Design review of an antibody Fv against 7,8-dihydroneopterin aldolase

The target was 7,8-dihydroneopterin aldolase from Alteromonadaceae.

Target sequence: MDKIIIQGLEVKSLIGVYDWERKAKQALLIDIELNVDLSVAAKSDNVSDTIDYAALALAVEEIANNSEFQLLEALASHIIEHLLSYQGVENAKLAITKPNILPNAVAVTVELSRESN

Starting Fv, with heavy and light chains each numbered sequentially: VH: EVQLVESGGGLVQPGGSLRLSCAASGLLGDFYIMRWVRQAPGKGLEWVSLINSFGQIHYADSVKGRFIISRHNSKNILYLQMNSLRAEDTAVYFCARWDYLTLEEVWGQGTAVTVSA VL: DIQLTQSPSFLSASVGDRVTITCRASQGIDRFLAWYQQKPGRAPKLLIYAASRLQSGVPSRFSGSGSGTVFTLTISSLQPEDFATYYCQQSESTPWTFGQGTKLEIK

The two are predicted to dock like this:
Amino acid sequence: MDKIIIQGLEVKSLIGVYDWERKAKQALLIDIELNVDLSVAAKSDNVSDTIDYAALALAVEEIANNSEFQLLEALASHIIEHLLSYQGVENAKLAITKPNILPNAVAVTVELSRESN
Amino acid sequence: EVQLVESGGGLVQPGGSLRLSCAASGLLGDFYIMRWVRQAPGKGLEWVSLINSFGQIHYADSVKGRFIISRHNSKNILYLQMNSLRAEDTAVYFCARWDYLTLEEVWGQGTAVTVSA
Amino acid sequence: DIQLTQSPSFLSASVGDRVTITCRASQGIDRFLAWYQQKPGRAPKLLIYAASRLQSGVPSRFSGSGSGTVFTLTISSLQPEDFATYYCQQSESTPWTFGQGTKLEIK
């Protein structure tokens, strides 16, 4: 299955449950995988026949920037539902990584996978 | 095409209340930000409040505690309840909607609010 | 709060001129800046979002650039219909704020 992959998209969001987390945005890394048929765009060389991944990345950055969820799972759930609203997307995978939230771990990653209905 | 129509403006005495409505029509996506922006006579634009599609709400400091933004998704109506009105709240009030899928913005025509003894 | 300062506040130019309006933010706002055009008695119209992206239906003579704290709106060849007031707006953090506006008069 054809895919569009965006790796290491840096976003800012108000995220977490602790008081200091509610006062300042934190940097998160987002990895996106979309299952979508690319055959039409490959033939036409027309941006209107594919997902505008630059616009999609911008929308994800803005959603995160304008969000204030406590849990990575909640933020991830809302972002992946947005990804599935793009025409032609059959499946999406989204990983959100929050660095340095555990004393003895480098990061926590939440990964969701969802199919379009 | 999406259209926005504001209503509910009028003349009110200081200390009074008004409720503005912004009715949306057309094909509406599920991922958006809606907001109120006002403009006093002869003055610039001032952001008042926003609500995102996830239900998260923010206010300008000048209206916090007096104004309440809310929505009826099933009716596609955005409200602004304005309480304890002051002369400095005199303005044309616009609603606007940013769509994360299309990356397009729509404005209403505005509704005038005059706060005067 | 993030203050936006536009320069100039007032500009007079002729049809065909290239004009540039500057917006300066009091702190970094990344690319979360928009430019609006407003004509008397009308709602604002979005021209540029994300600092440099042209809104659908906006003529290509409009362009935006910048990131961080300094941003510009450029009209490459001024037309009679471009007589308006122009505002920048940041959406990096609430409260969202507008610049004070730049009134463009055509000679």
């Amino acid at each position: 299955m054809d895919k569009i992959i965006i790796q290491g998209l840096e976003v800012k969001s108000l995220i977490g449950v602790y008081d200091w987390e509610r006062k300042a945005k934190q940097a998160l890394l987002i990895d996106i995988e979309l299952n979508v048929d690319l055959s039409v765009a490959a033939k036409s060389d027309n941006v209107s026949d594919t997902i505008d991944y630059a616009a999609l990345a911008l929308a994800v950055e803005e959603i995160a920037n304008n969000s204030e969820f406590q849990l990575l799972e909640a933020l991830a759930s809302h972002i992946i539902e947005h990804l599935l609203s793009y025409q032609g997307v059959e499946n999406a995978k989204l990983a959100i990584t929050k660095p340095n939230i555990l004393p003895n771990a480098v990061a926590v990653t939440v990964e969701l996978s969802r199919e379009s209905n | 095409e999406v259209q926005l129509v504001e209503s509910g403006g009028g003349l009110v005495q200081p200390g009074g209340s008004l409720r503005l409505s912004c009715a949306a029509s057309g094909l509406l996506g599920d991922f958006y930000i809606m907001r109120w922006v006002r403009q006093a006579p002869g003055k610039g634009l001032e952001w008042v409040s926003l609500i995102n599609s996830f239900g998260q709400i923010h206010y300008a400091d000048s209206v916090k505690g007096r104004f309440i933004i809310s929505r009826h998704n099933s009716k596609n109506i955005l409200y602004l309840q304005m309480n304890s009105l002051r002369a400095e709240d005199t303005a044309v009030y616009f609603c606007a909607r940013w769509d994360y899928l299309t990356l397009e913005e729509v404005w209403g025509q505005g509704t005038a609010v005059t706060v005067s003894a | 709060d993030i203050q936006l300062t536009q320069s100039p506040s007032f500009l007079s130019a002729s049809v065909g001129d290239r004009v540039t309006i500057t917006c300066r933010a009091s702190q970094g706002i990344d690319r979360f800046l928009a430019w609006y055009q407003q004509k008397p008695g009308r709602a604002p119209k979005l021209l540029i979002y994300a600092a440099s992206r042209l809104q659908s239906g906006v003529p290509s003579r409009f362009s935006g650039s910048g990131s961080g704290t300094v941003f510009t709106l450029t009209i490459s060849s001024l037309q009679p219909e471009d007589f308006a007031t122009y505002y920048c707006q940041q959406s990096e953090s609430t409260p969202w704020t507008f610049g004070q506006g730049t009134k463009l008069e055509i000679k």

Every structure and outcome described here was predicted by a model, and none was measured.

Step 1 was heavy F54→Y in CDR-H2, where the phenylalanine lay against target I63, F69 and H78. The swap likely made the binder neither tighter nor looser, so the starting design remained the parent sequence. Tyrosine met the same residues, suggesting that the ring did the work and the hydroxyl added little.

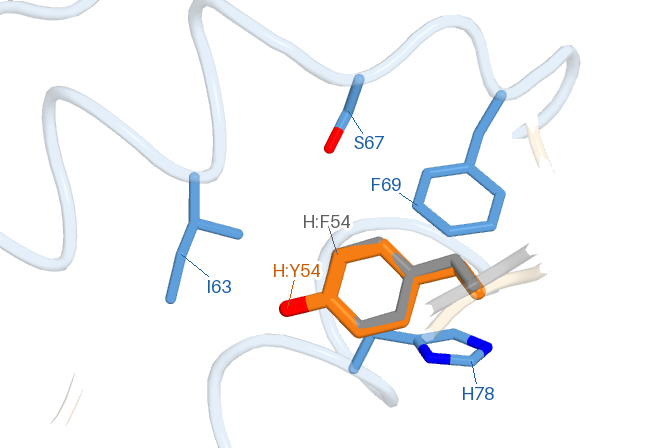
Heavy F54→Y, with the old side chain gray, the new one orange, and target I63, S67, F69 and H78 blue. Dashes in these pictures mark polar contacts in a single prediction; the text follows the consensus of the predictions, so the two can differ.

Step 2 was heavy H58→K/light S93→D. The histidine had only grazed target E68, and the serine target K25. The predicted interaction benefited, and this variant became the parent sequence. Heavy K58 formed a salt bridge with E68, as did light D93 with K25. Matching the charges on these target loops probably helped, though neither swap was tested alone.

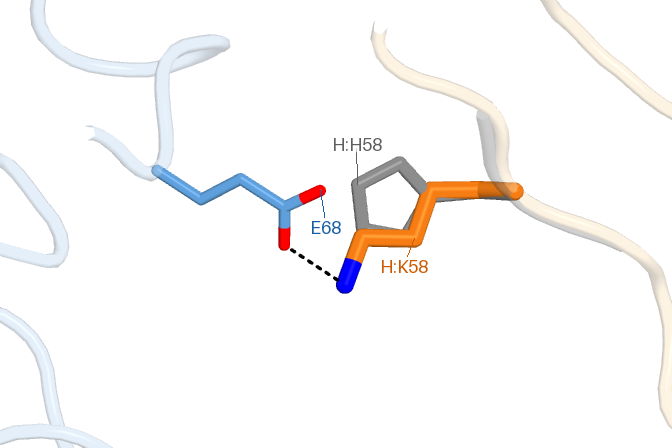
Heavy H58→K beside target E68.

Step 3 was heavy Q56→V/K58→R with light R31→N/E92→T. Both heavy residues had engaged target E68, while light R31 paired with target E61 and light E92 made backbone hydrogen bonds to target K25 and N65. With these swaps in, predicted affinity fell sharply, and they were dropped. No reliable pose emerged, so the loss of polar contacts was only a plausible cause.

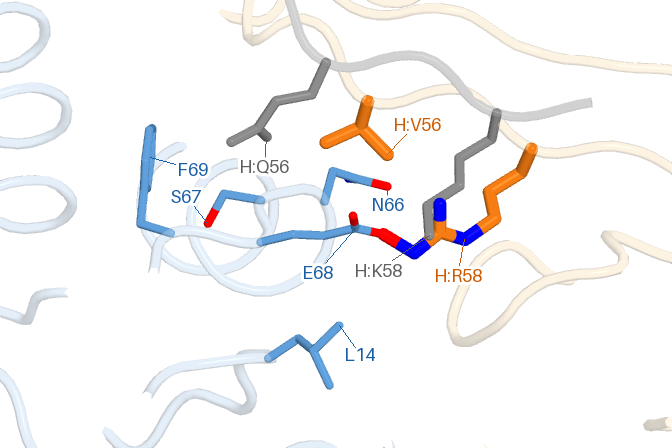
Heavy Q56→V/K58→R near target N66, S67, E68 and F69.

Step 4 was heavy L101→V/light D93→Y. The leucine had rested on target H82 and Y86, and the aspartate had paired with target K25. The modelled hold loosened greatly, and the parent sequence stood. Valine scarcely reached the target, tyrosine leaned on K25 without a salt bridge, and light E92 lost its bond to target N65. Shorter reach and lost charge could each have contributed.

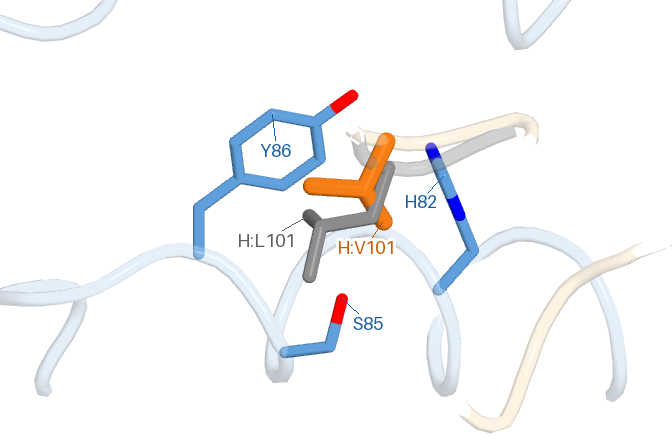
Heavy L101→V beside target H82, S85 and Y86.

Step 5 was heavy I33→V in CDR-H1, where isoleucine sat against target N66. The swap reduced predicted binding and was set aside. Valine made no lasting contact, heavy F54 left target F69, and heavy Q56 lost its bond to the target E68 backbone. In this background, the extra methyl group may have helped seat the neighboring CDR-H2.

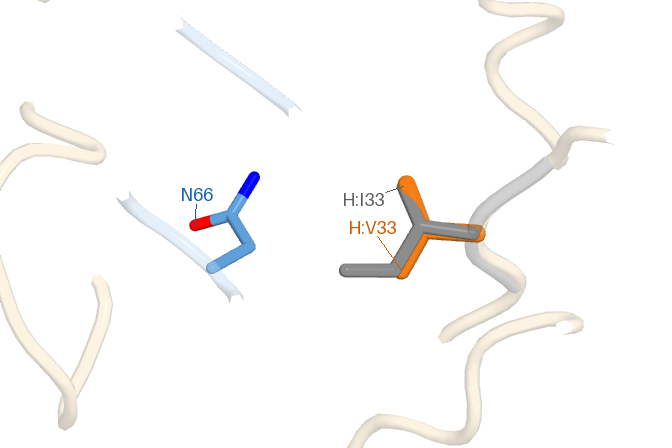
Heavy I33→V beside target N66.

Step 6 was heavy L101→I/light R53→I. The leucine had contacted target H82 and Y86, while the arginine skimmed target D52, A54, A55 and L58. The pair likely made a far looser binder and was not kept. Heavy I101 preserved the packing, light I53 brushed only L58, and the salt bridge from light D93 to target K25 disappeared. Contacts at the swapped sites did not explain so large a loss.

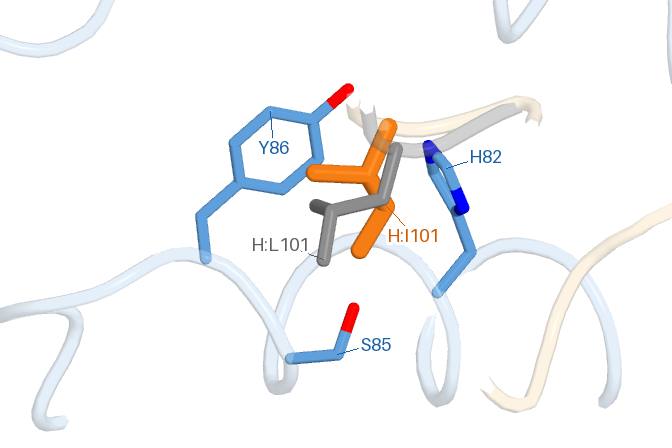
Heavy L101→I beside target H82, S85 and Y86.

Step 7 was heavy L101→R, replacing the same CDR-H3 leucine against target H82 and Y86. The predicted interaction was essentially unaffected, and the parent sequence stayed. Arginine gave up H82 but still lay on Y86, its long hydrocarbon stem perhaps standing in for leucine.

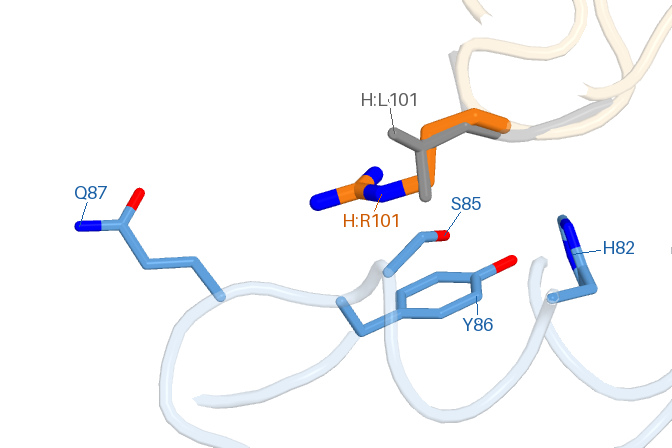
Heavy L101→R near target H82, S85, Y86 and Q87.

Step 8 was heavy I33→L/F54→L/I57→V/K58→D. I33 had touched target N66, F54 had covered target I63, F69 and H78, and I57 had grazed target E68, the partner of K58. Computed affinity fell steeply, and the set was discarded. The binder could not be placed with confidence, although repulsion between aspartate and E68 and the missing ring were reasonable suspects.

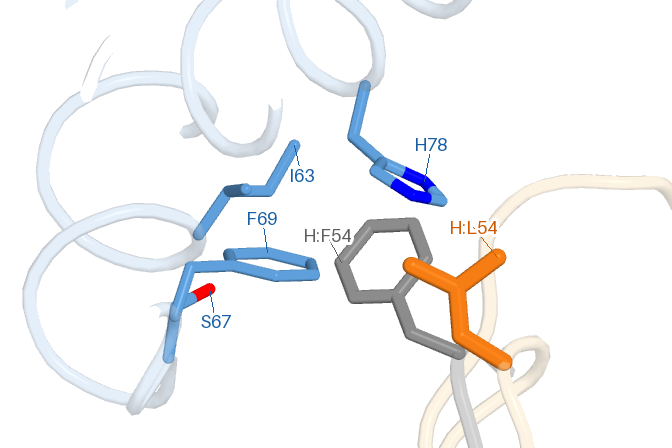
Heavy F54→L, overlaid on the parent's pose, with target I63, S67, F69 and H78.

Step 9 was light F32→I/D93→W. The phenylalanine had pressed against target E62 and N65, and the aspartate had bridged to target K25. The predicted hold became much looser, leaving the parent sequence in place. Without a dependable pose, the cost of removing the ring or the charge could not be traced.

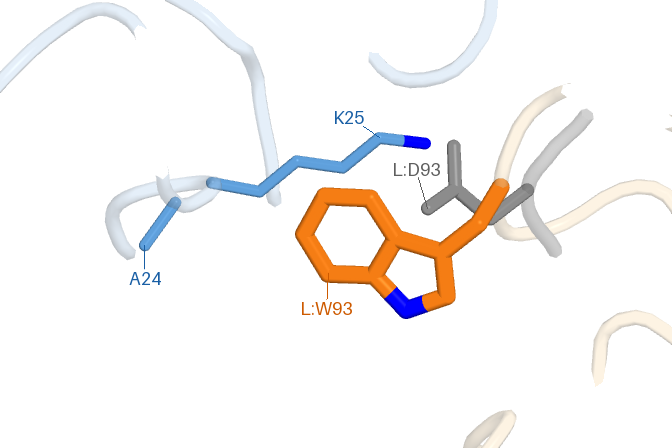
Light D93→W beside target A24 and K25.

Step 10 was heavy Y100→F in CDR-H3. Tyrosine had lain across target E62 and I63 and hydrogen-bonded to target N66. The effect was weaker predicted binding, and the swap was dropped. Phenylalanine kept the packing but lost the bond, which suggested that a polar group on this ring mattered.

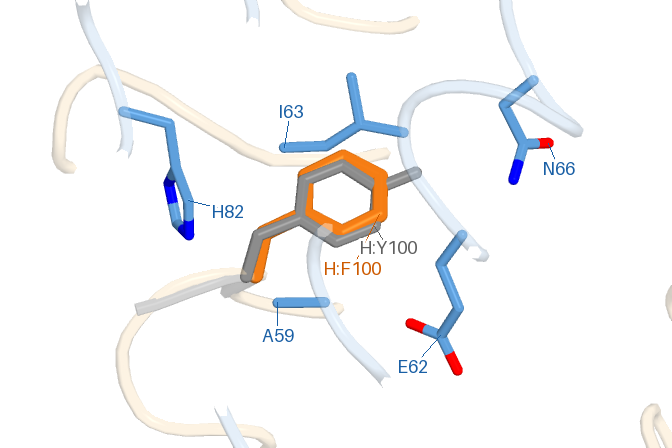
Heavy Y100→F among target A59, E62, I63, N66 and H82.

Step 11 was heavy I33→S/K58→E/Y100→L/L101→D. The old residues had together engaged target E62, I63, N66, E68, H82 and Y86. These swaps likely produced a much looser binder, and none was retained. The model settled on no trustworthy pose. Lost hydrophobic surface and an acid facing E68 were possible causes.

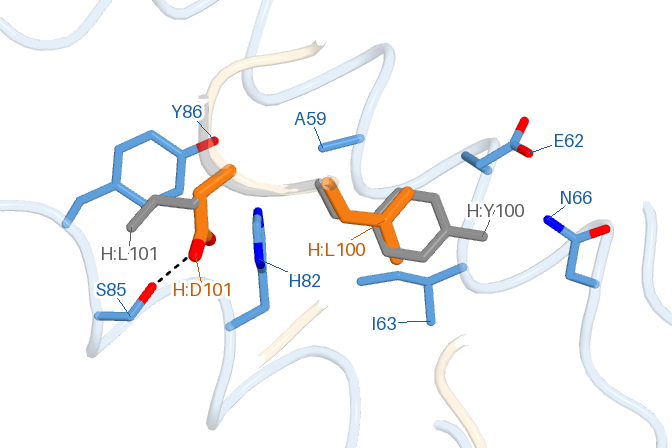
Heavy Y100→L/L101→D near target E62, I63, N66, H82 and Y86.

Step 12 was heavy W98→R, at a tryptophan that both touched and hydrogen-bonded to target E62. The modelled interaction suffered badly, and the parent sequence stood. Arginine formed a salt bridge with E62, but light F32 lost contact with that residue and light Y49 with target L58. In this setting, the charge pair apparently could not make up for the lost packing.

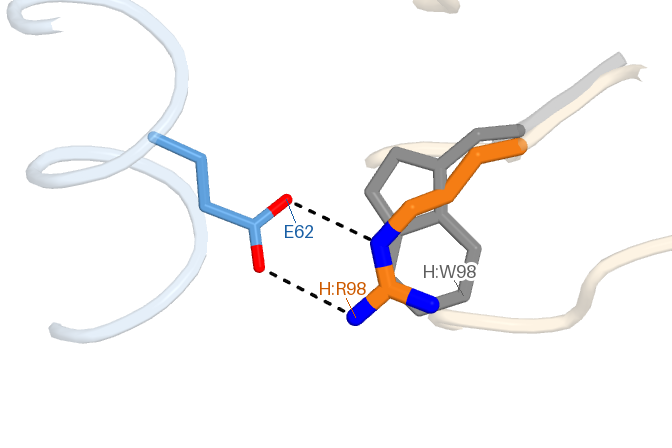
Heavy W98→R beside target E62.

Step 13 was heavy F31→Y/W98→R/L103→K with light F32→G. Heavy F31 had rested on target E81 and H82, heavy W98 on target E62, heavy L103 on target A55, and light F32 on target E62 and N65. Predicted affinity dropped far below that of the parent sequence, which was kept. No convincing pose was found, and no single swap could be blamed.

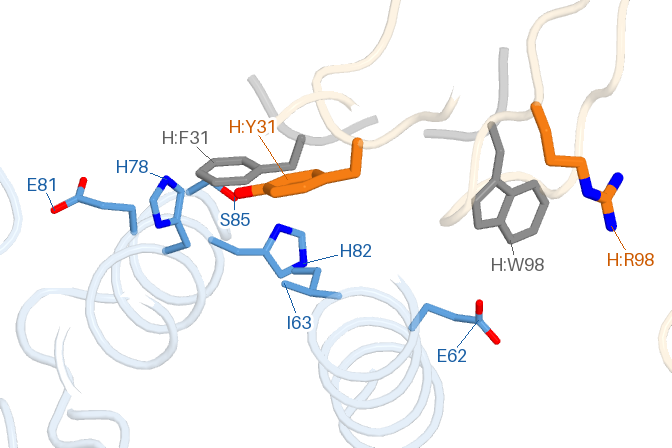
Heavy F31→Y/W98→R near target E62, I63, E81 and H82.

Step 14 was heavy F31→Y/I33→T/K58→R/L101→A, at residues that had collectively contacted target N66, E68, E81, H82 and Y86. The computed hold loosened greatly, and the set was dropped. Tyrosine shifted to target I63, threonine and alanine made only glancing contact, and the salt bridges to target E68 and K25 both vanished. New packing by heavy F54, Y100 and L103 seemingly could not compensate.

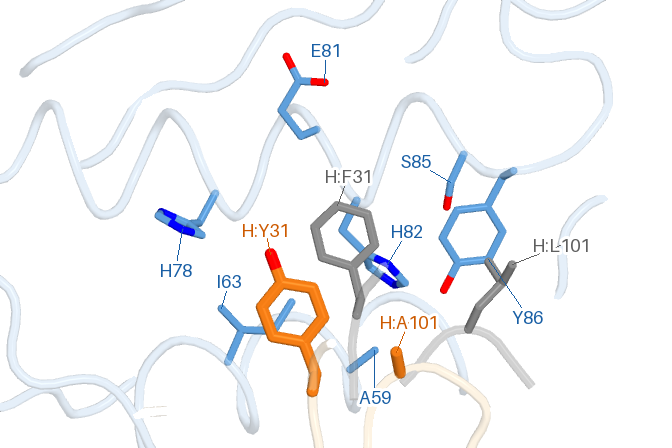
Heavy F31→Y/L101→A near target I63, E81, H82 and Y86.

Step 15 was heavy Y100→W, replacing the tyrosine that lay on target E62 and I63 and bonded to target N66. The swap boosted predicted binding and entered the parent sequence. Tryptophan covered all of those residues, hydrogen-bonded to E62 and made a backbone hydrogen bond to target H82. Heavy L101 moved from H82 to target S85, heavy Q56 reached target S67, and light F32 left target N65. A larger ring that still donated a hydrogen bond probably suited this partly polar helix face.

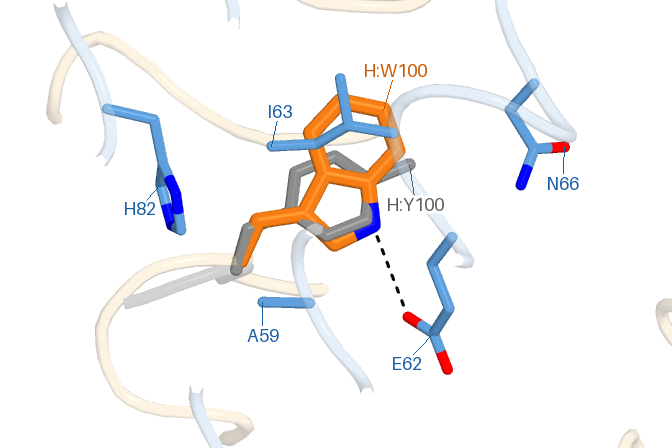
Heavy Y100→W among target A59, E62, I63, N66 and H82.

Step 16 was heavy I33→V/W98→R/L101→R with light D30→G. Heavy I33 had touched target N66, heavy W98 had bonded to target E62, heavy L101 had rested on target S85 and Y86, and light D30 had sat near the like-charged target E61. The combination likely made a tighter binder, and it became the parent sequence.

Heavy R98 formed a salt bridge with E62, heavy R101 added a bond to the S85 backbone, and heavy V33 only brushed N66, which gained a hydrogen bond from heavy N52. Heavy L103 reached target A59 and light F32 reached E61, while light Y49 left target L58. Light G30 made no lasting contact but may have relieved repulsion. Since the heavy swaps had each been neutral or harmful alone, context, including heavy W100, may also have mattered. No swap could be credited individually.

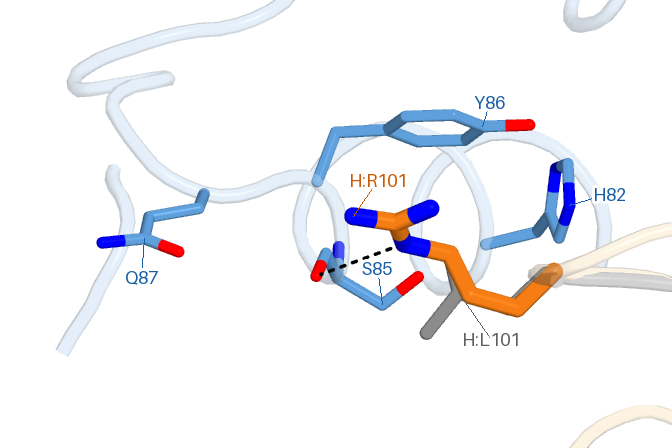
Heavy L101→R beside target H82, S85, Y86 and Q87.

This design was the best overall, predicted to bind far better than the start and with a confidently modelled interface. It carried heavy I33→V/H58→K/W98→R/Y100→W/L101→R and light D30→G/S93→D.

Final sequence: VH: EVQLVESGGGLVQPGGSLRLSCAASGLLGDFYVMRWVRQAPGKGLEWVSLINSFGQIKYADSVKGRFIISRHNSKNILYLQMNSLRAEDTAVYFCARRDWRTLEEVWGQGTAVTVSA VL: DIQLTQSPSFLSASVGDRVTITCRASQGIGRFLAWYQQKPGRAPKLLIYAASRLQSGVPSRFSGSGSGTVFTLTISSLQPEDFATYYCQQSEDTPWTFGQGTKLEIK

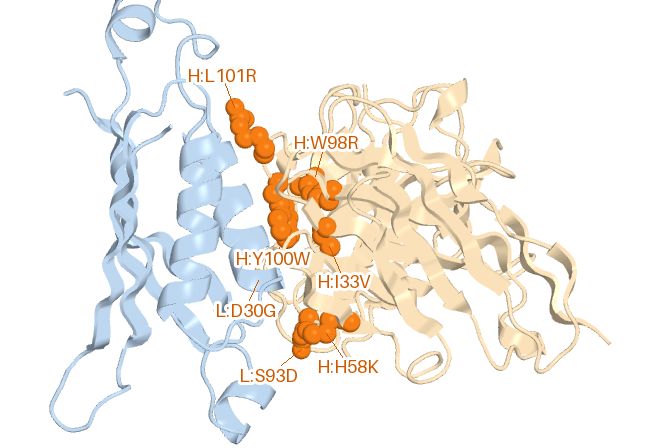
The final complex, with the target pale blue, the binder pale orange and the changed side chains as orange spheres.

The predictions favored aromatic packing on the target's helices. Heavy 100 did best with a large ring able to donate a hydrogen bond, lying over target E62, I63 and N66. Heavy 54 accepted phenylalanine or tyrosine against target I63, F69 and H78, heavy F31 covered target E81 and H82, and light F32 covered target E61 and N65. At heavy 101, either leucine or arginine served against target Y86.

Around that core, the predictions favored complementary charges: heavy K58 for target E68, light D93 for target K25, and light R31 for target E61, perhaps with no acid at light 30. They disfavored phenylalanine at heavy 100, along with combinations that broke those charge pairs, stripped out interface rings or shortened heavy 101. Heavy V33 and R98 were liabilities as lone swaps and appeared in a favored design only together, alongside heavy W100, heavy R101 and light G30.